# Substitutions in a minibinder against a fumarate lyase domain

A methionine stands out on the helical surface studied here, its flexible, nonpolar side chain lying close to a pair of aspartates. It belongs to the target, a fumarate lyase N-terminal domain-containing protein from Eurotiales, for which a 69-residue minibinder was designed. Every structure and effect on binding described below was computed, and none was measured.

Target sequence: MYISAFDSRMFRNLFGTEEIRRIFTDEAYAQYLVHTEAALARAESMVGVIPRDAGAAITAALDTVKLDFERLSQETEIVGYPVLPLVMQLVQHTPEAMGKYIHWGATTQDIMDVASMLKMKEGLKLVERELDTLIEILTSLSEKHRDTLVGHLQT

Starting binder sequence: QSEMFEVILYLILNDDDDDDDDERATKYYRKVTGDDNDDDDDGGDDDDDDRVRKRARIYLYMYKDLFRN

Folding the sequences together gives this model.
């Protein structure tokens, strides 16, 4: 346990944790892109610019997709951006009747921008959780010292 | 920065929990995209206004879906 290093490296451990590193992996980013594509389809179905059932069908299909990252990496190098190679895999995974509506009406920049905002949201949630933990530790230390001092002096 | 990013960011920063209003989303879309100039001849052509409302609603639904909950 790292109690002796806690006080001197508190913020380093907070920002260097394995959990923060996982948020910024290529695997996580690909999942943010997939979640964005699914949310786009759901929104477009609700508005009526694609079939009413397409958003739900695409969402269900994408819940089971297993991305081929080697292929994604190779095709991204050729195209220069990951979204179109990713969308190709999503379409191939989805029944054709609904897969043709994936990415409908969006640009690659749209999808990348929203995925970046999702990454930011997850990073901020993690920072908030770590700050909450820190507040609990500091509160506990403050109560311990106050109770000790009050007990000695009051007696 | 894309239109989708700008509208969704604007909604994040100006969120009102009572906000299911299509009119507010359309207003944000026009403000962010600079589409205020499309309002000057609205007496004669509503096709572009319908398209704008649909795009704004798509962005609003994505915001609620991905960021509010």
């Amino acid at each position: 346990m790292y109690i002796s290093a806690f006080d001197s490296r508190m913020f380093r451990n907070l920002f260097g944790t394995e959990e923060i590193r996982r948020i910024f992996t290529d695997e996580a980013y690909a999942q943010y892109l997939v979640h964005t594509e699914a949310a786009l389809a759901r929104a477009e179905s609700m508005v009526g610019v694609i079939p009413r059932d397409a958003g739900a069908a695409i969402t269900a299909a994408l819940d089971t997709v297993k991305l081929d990252f080697e292929r994604l990496s190779q095709e991204t190098e050729i195209v220069g951006y990951p979204v179109l190679p990713l969308v190709m895999q999503l379409v191939q995974h989805t029944p054709e009747a609904m897969g043709k509506y994936i990415h409908w009406g969006a640009t690659t920049q749209d999808i990348m921008d929203v995925a970046s905002m999702l990454k930011m949201k997850e990073g901020l949630k993690l920072v908030e959780r770590e700050l909450d933990t820190l507040i609990e530790i500091l509160t506990s230390l403050s109560e311990k010292h106050r109770d000790t001092l009050v007990g000695h002096l009051q007696t | 920065q894309s239109e989708m990013f700008e509208v969704i960011l604007y909604l994040i920063l100006n969120d009102d929990d009572d906000d299911d209003d299509d009119e507010r989303a359309t207003k944000y879309y026009r403000k962010v995209t600079g589409d205020d100039n499309d309002d000057d001849d609205d007496g004669g052509d509503d096709d572009d206004d319908d398209r704008v409302r649909k795009r704004a609603r798509i962005y609003l639904y994505m915001y609620k879906d991905l960021f509010r909950n």

That methionine, M117, met binder residues F5 and I8 from helix 1 and F67 from helix 3. Nearby, binder S2 hydrogen-bonded to target D110 and D113. The rest of helix 3 lay along the target helix running from A39 to V47. Each mutant was compared with the best design so far, called the working design, and all substitutions refer to the binder.

## L13K

With L13K, predicted binding stayed put. Neither the leucine nor the lysine made steady contact with the target, so this helix 1 position apparently could take a charge without disturbing the interface. The substitution was not kept.

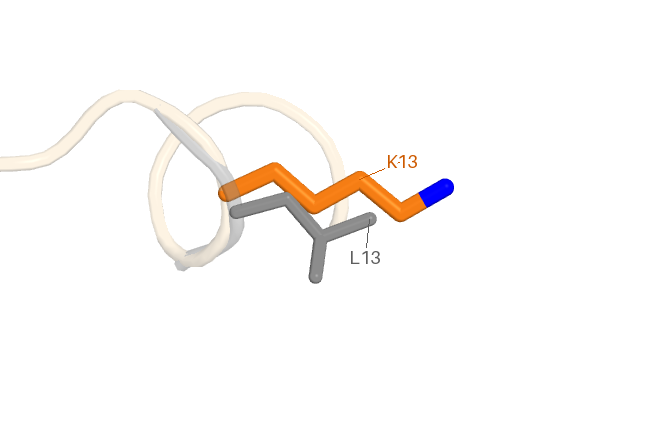
L13K, with the old side chain in gray and the new in orange; target residues, blue in these close-ups, are too distant to appear. Only one of the repeated predictions is pictured each time, with dashes for its possible hydrogen bonds; the text goes by what most predictions agree on, which may be fewer bonds.

## M4Q, K54W, R57M and L66V

The predicted binding outlook for M4Q, K54W, R57M and L66V was strongly negative. M4 had packed against target D110 and V114, K54 against V47, and L66 against A39 and L118, while R57 only grazed V47. The mutant could not be placed reliably on the target and was discarded. A polar glutamine, a bulky tryptophan or a shorter, branched valine could each have spoiled the packing, but their effects could not be separated.

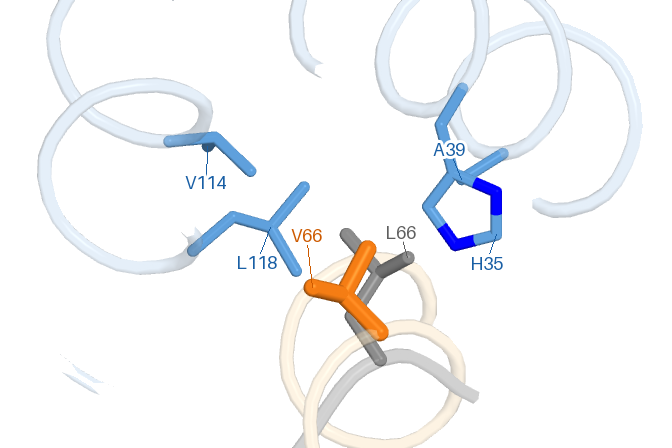
L66V beside target H35, A39, V114 and L118.

## F5Y, I12L, R57K and F67E

Comparing F5Y, I12L, R57K and F67E with the working design, the predicted advantage lay heavily with the working design, which remained. No dependable bound arrangement emerged. F5 had rested on target D113 and M117, whereas I12 and R57 were marginal. F67E was the most drastic change, putting a carboxylate where a ring had covered target V114, M117 and L118. The cost of burying that charge was a plausible, though unisolated, cause.

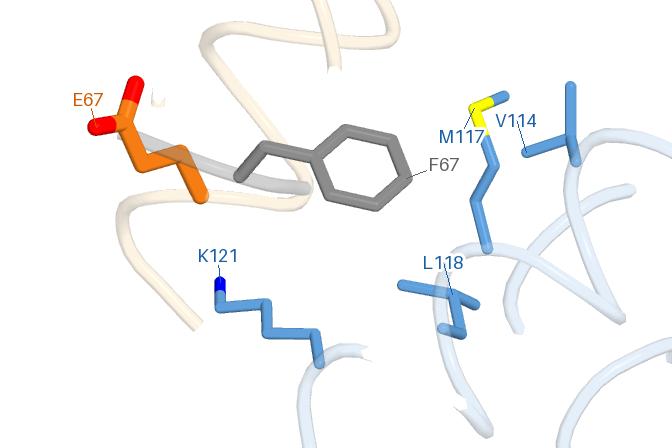
F67E with target V114, M117, L118 and K121.

## D65G

The affinity of the D65G mutant probably stayed level with that of the working design. The helix 3 aspartate had formed a salt bridge with target R42, and glycine made no steady contact. The bridge therefore seemed dispensable, perhaps because water competes well for such charges. D65 was retained.

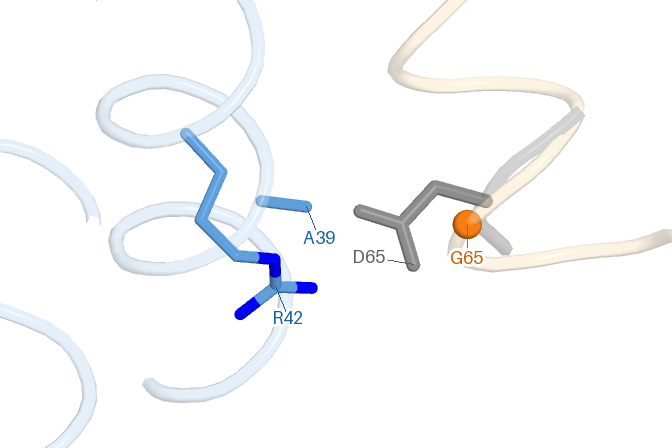
D65G near target A39 and R42.

## E3T, F5P, L9M and L66M

Together, E3T, F5P, L9M and L66M left expected binding about where it was, and were not adopted. T3 brushed target D110 much as E3 had. P5 lay against D110 and D113 but no longer reached M117, on which M9 now packed. Binder S2 lost its packing on D110 and its backbone hydrogen bond to D113. M66 kept the contact with A39 and the backbone bond to K121, exchanging L118 for T36 and V114. Gains may have offset losses, with the methionines preserving nonpolar cover.

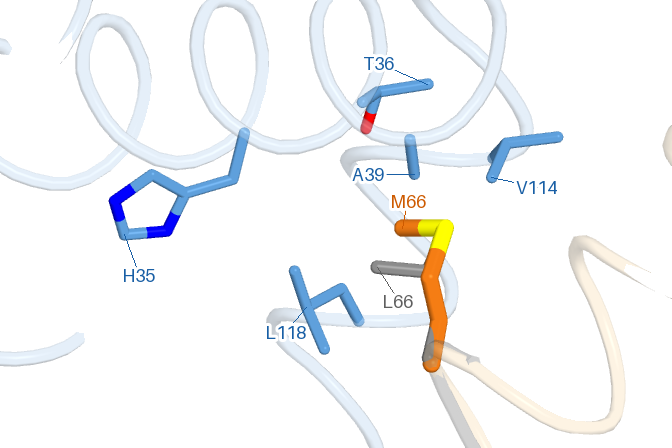
L66M among target H35, T36, A39, V114 and L118.

## I8H, M62R, D65N and L66E

For I8H, M62R, D65N and L66E, the computed outlook was very poor, and the set was dropped. The model found no convincing placement. I8 had packed on target M117, M62 on L40, and L66 on A39 and L118, so polar or charged groups had replaced hydrophobic ones across the interface. This seemed a likelier cause than D65N, since losing the R42 salt bridge had been tolerated in D65G.

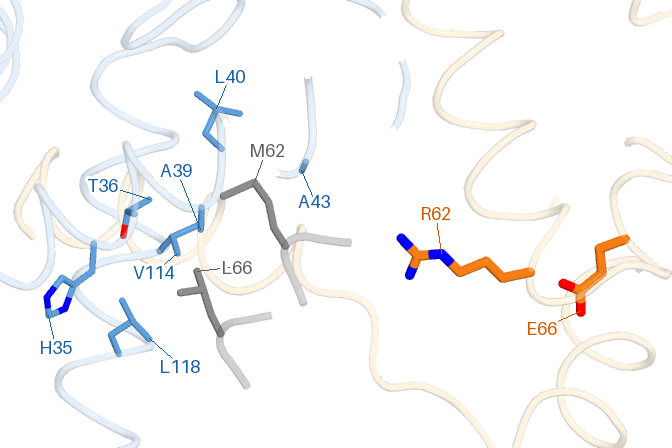
L66E and M62R, with the mutant laid onto the earlier design's pose, near target H35, T36, A39, L40, A43, V114 and L118.

## D21L

Set against the working design, D21L held the predicted advantage. Neither residue at this helix 2 position touched the target steadily, so direct contacts did not explain the gain. Leucine favors helices more than aspartate does and removed a charge from a very acidic stretch, which may have steadied the fold. The mutant became the working design.

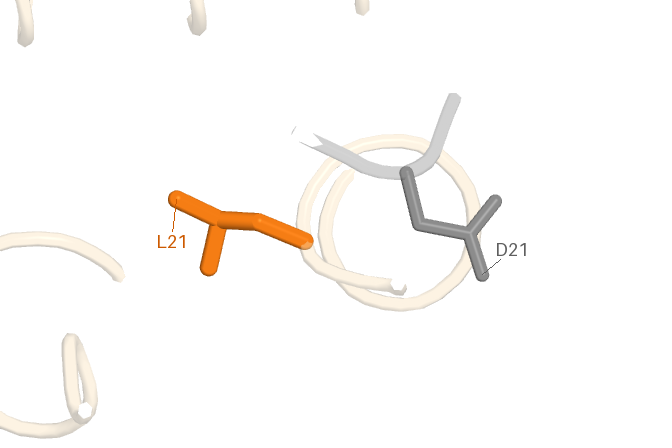
D21L, with the old binder laid onto the new pose and no target residue close enough to draw.

## R57L

The modelled affinity of the R57L mutant was on a par with the working design's. In that design, the helix 3 arginine packed on target V47, which the shorter leucine only skimmed. Neither the charge nor this contact appeared essential, and R57 stayed.

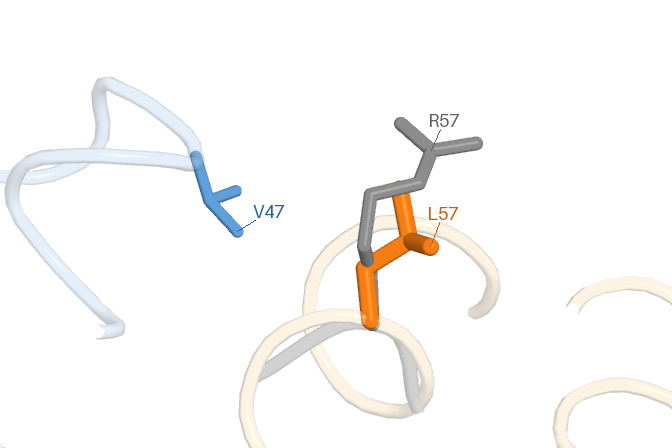
R57L beside target V47.

## Q1Y, S2E, I58Y and Y61E

Predicted binding fell sharply with Q1Y, S2E, I58Y and Y61E, which were set aside. The position of the bound mutant was uncertain. Q1 had hardly met the target, but S2E brought a negative charge to target D110 and D113 in place of a hydrogen-bonding hydroxyl. In helix 3, I58Y enlarged a residue lying on E44 and V47, and Y61E removed a ring from A43, M46 and V47. Repulsion, crowding and lost packing could all have contributed.

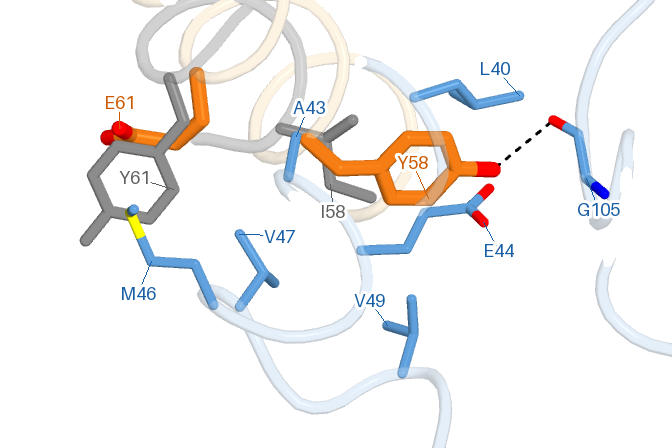
I58Y and Y61E with target L40, A43, E44, M46, V47, V49 and G105.

## R68Q

The binding forecast for R68Q was neutral. Although this loop position directly followed F67, neither arginine nor glutamine engaged the target consistently, which probably explained the indifference. The working design was unchanged.

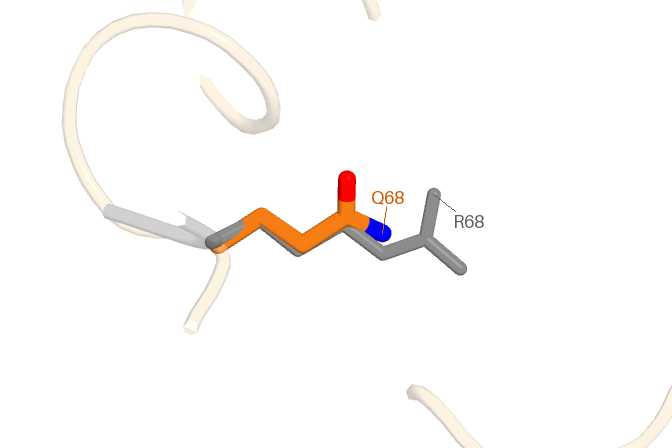
R68Q, with no target residue near enough to show.

## L9F

Between L9F and the working design, predicted binding was a tie. The leucine had no steady target contact, while the larger phenylalanine reached from helix 1 to target M117. With binder F5, I8 and F67 already there, further cover may have added little. L9F was not carried forward.

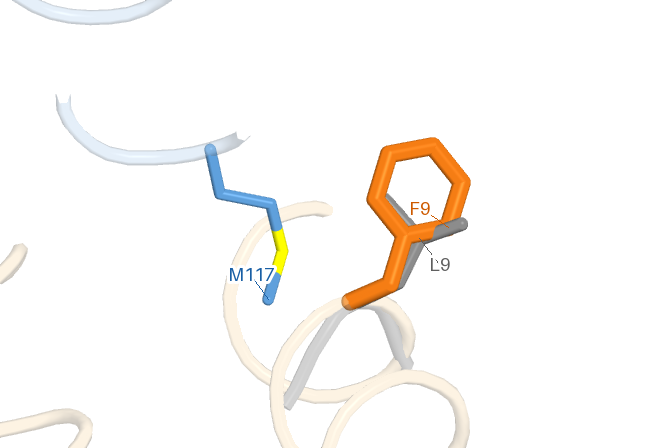
L9F next to target M117.

## E3P, D18P, D22E and D48Q

The affinity of the mutant carrying E3P, D18P, D22E and D48Q probably rose above that of the working design, which it replaced. E3 had lightly touched target D110, and P3 did not. Positions 18 in a loop, 22 in helix 2 and 48 in helix 3 had no steady contacts before or after. The set reduced negative charge, including beside D110, and the prolines may have stiffened the backbone. These explanations remained conjecture, and no single substitution could be credited.

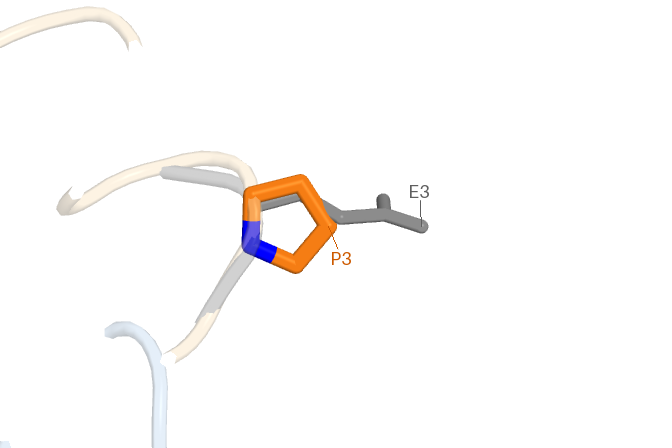
E3P, with no target residue within drawing range.

## F5L, K54L, I58Y and F67Y

With F5L, K54L, I58Y and F67Y, binding was expected to weaken greatly, and the working design stood. Contacts nevertheless persisted. L5 still met target D113 and M117, and binder L9 took over from I8 on M117. L54 shifted from V47 to V49, while Y58 added L40, A43 and V49 to its contacts with E44 and V47. Y67 hydrogen-bonded to the backbone of V114 but lost the packing on K121 that F67 had in the working design.

The contacts alone did not account for the decline. The tyrosines may have crowded the interface or buried hydroxyls at a cost. Both mutants containing I58Y had fared badly, although neither tested it alone.

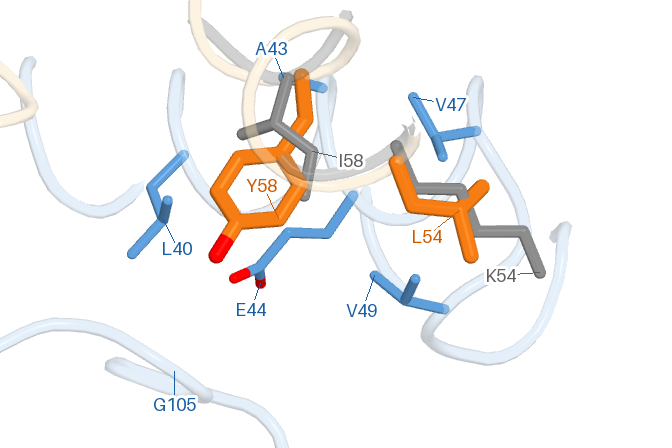
I58Y and K54L with target L40, A43, E44, V47, V49 and G105.

## D19E

The modelled outlook for D19E was essentially unchanged. The substitution lengthened a loop side chain while keeping its charge, and neither form made lasting target contact. It was not retained.

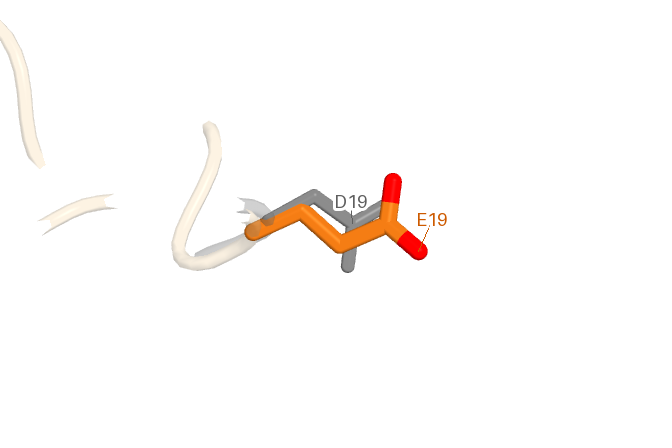
D19E, with no target residue close enough to appear.

## N37A

Neither N37A nor the working design had a predicted edge. This loop position lacked steady contact with the target in both, suggesting that its amide contributed little. The asparagine remained.

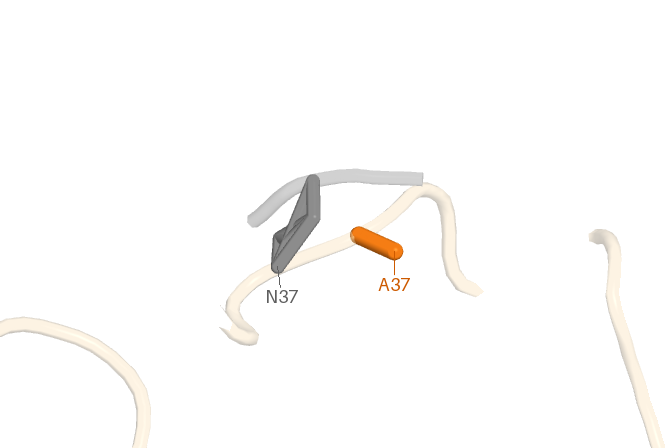
N37A, too far from the target for any of its residues to be drawn.

## D15A

The D15A mutant's expected affinity matched that of the working design, which was kept. Neither loop residue held a contact with the target. Removing an acidic group was evidently not enough in itself to improve the prediction.

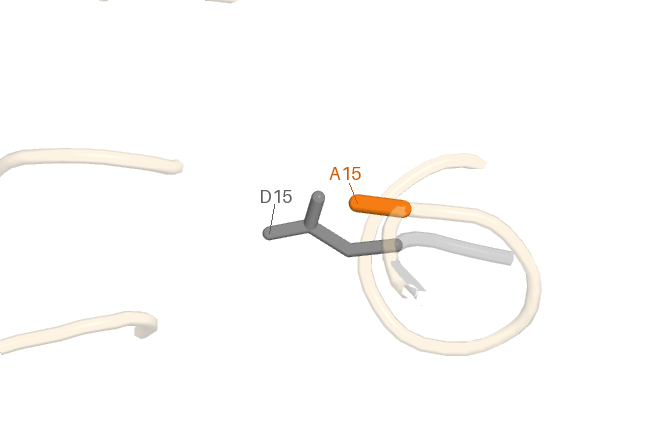
D15A, with no nearby target residue to display.

## What the predictions favored

The best design combined D21L with E3P, D18P, D22E and D48Q. It had a confidently modelled interface and was predicted to bind better than the starting design, although none of its new side chains contacted the target steadily.

Final binder sequence: QSPMFEVILYLILNDDDPDDLEERATKYYRKVTGDDNDDDDDGGDDDQDDRVRKRARIYLYMYKDLFRN

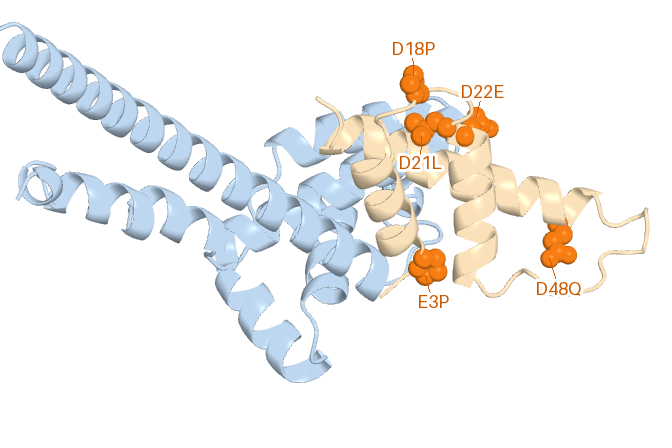
The final complex, with the target in pale blue, the binder in pale orange and side chains that differ from the start as orange spheres.

The predictions favored keeping nonpolar binder side chains over the target's hydrophobic surface: M4, F5, I8 and F67 around V114, M117 and L118, and I58, Y61, M62 and L66 along A39, L40, A43, M46 and V47. Beside target D110 and D113, they favored a small hydrogen-bonding residue such as S2, while binder R55 bonded to the backbone of G105. There was latitude at binder positions 9, 57 and 65, and in one combination at 5 and 66.

The changes to avoid, judged only from combined substitutions, were charges on the hydrophobic patches, an acid facing the target's aspartates, and added bulk at position 58. Predicted gains came from preserving this interface while altering residues outside it or at its edge.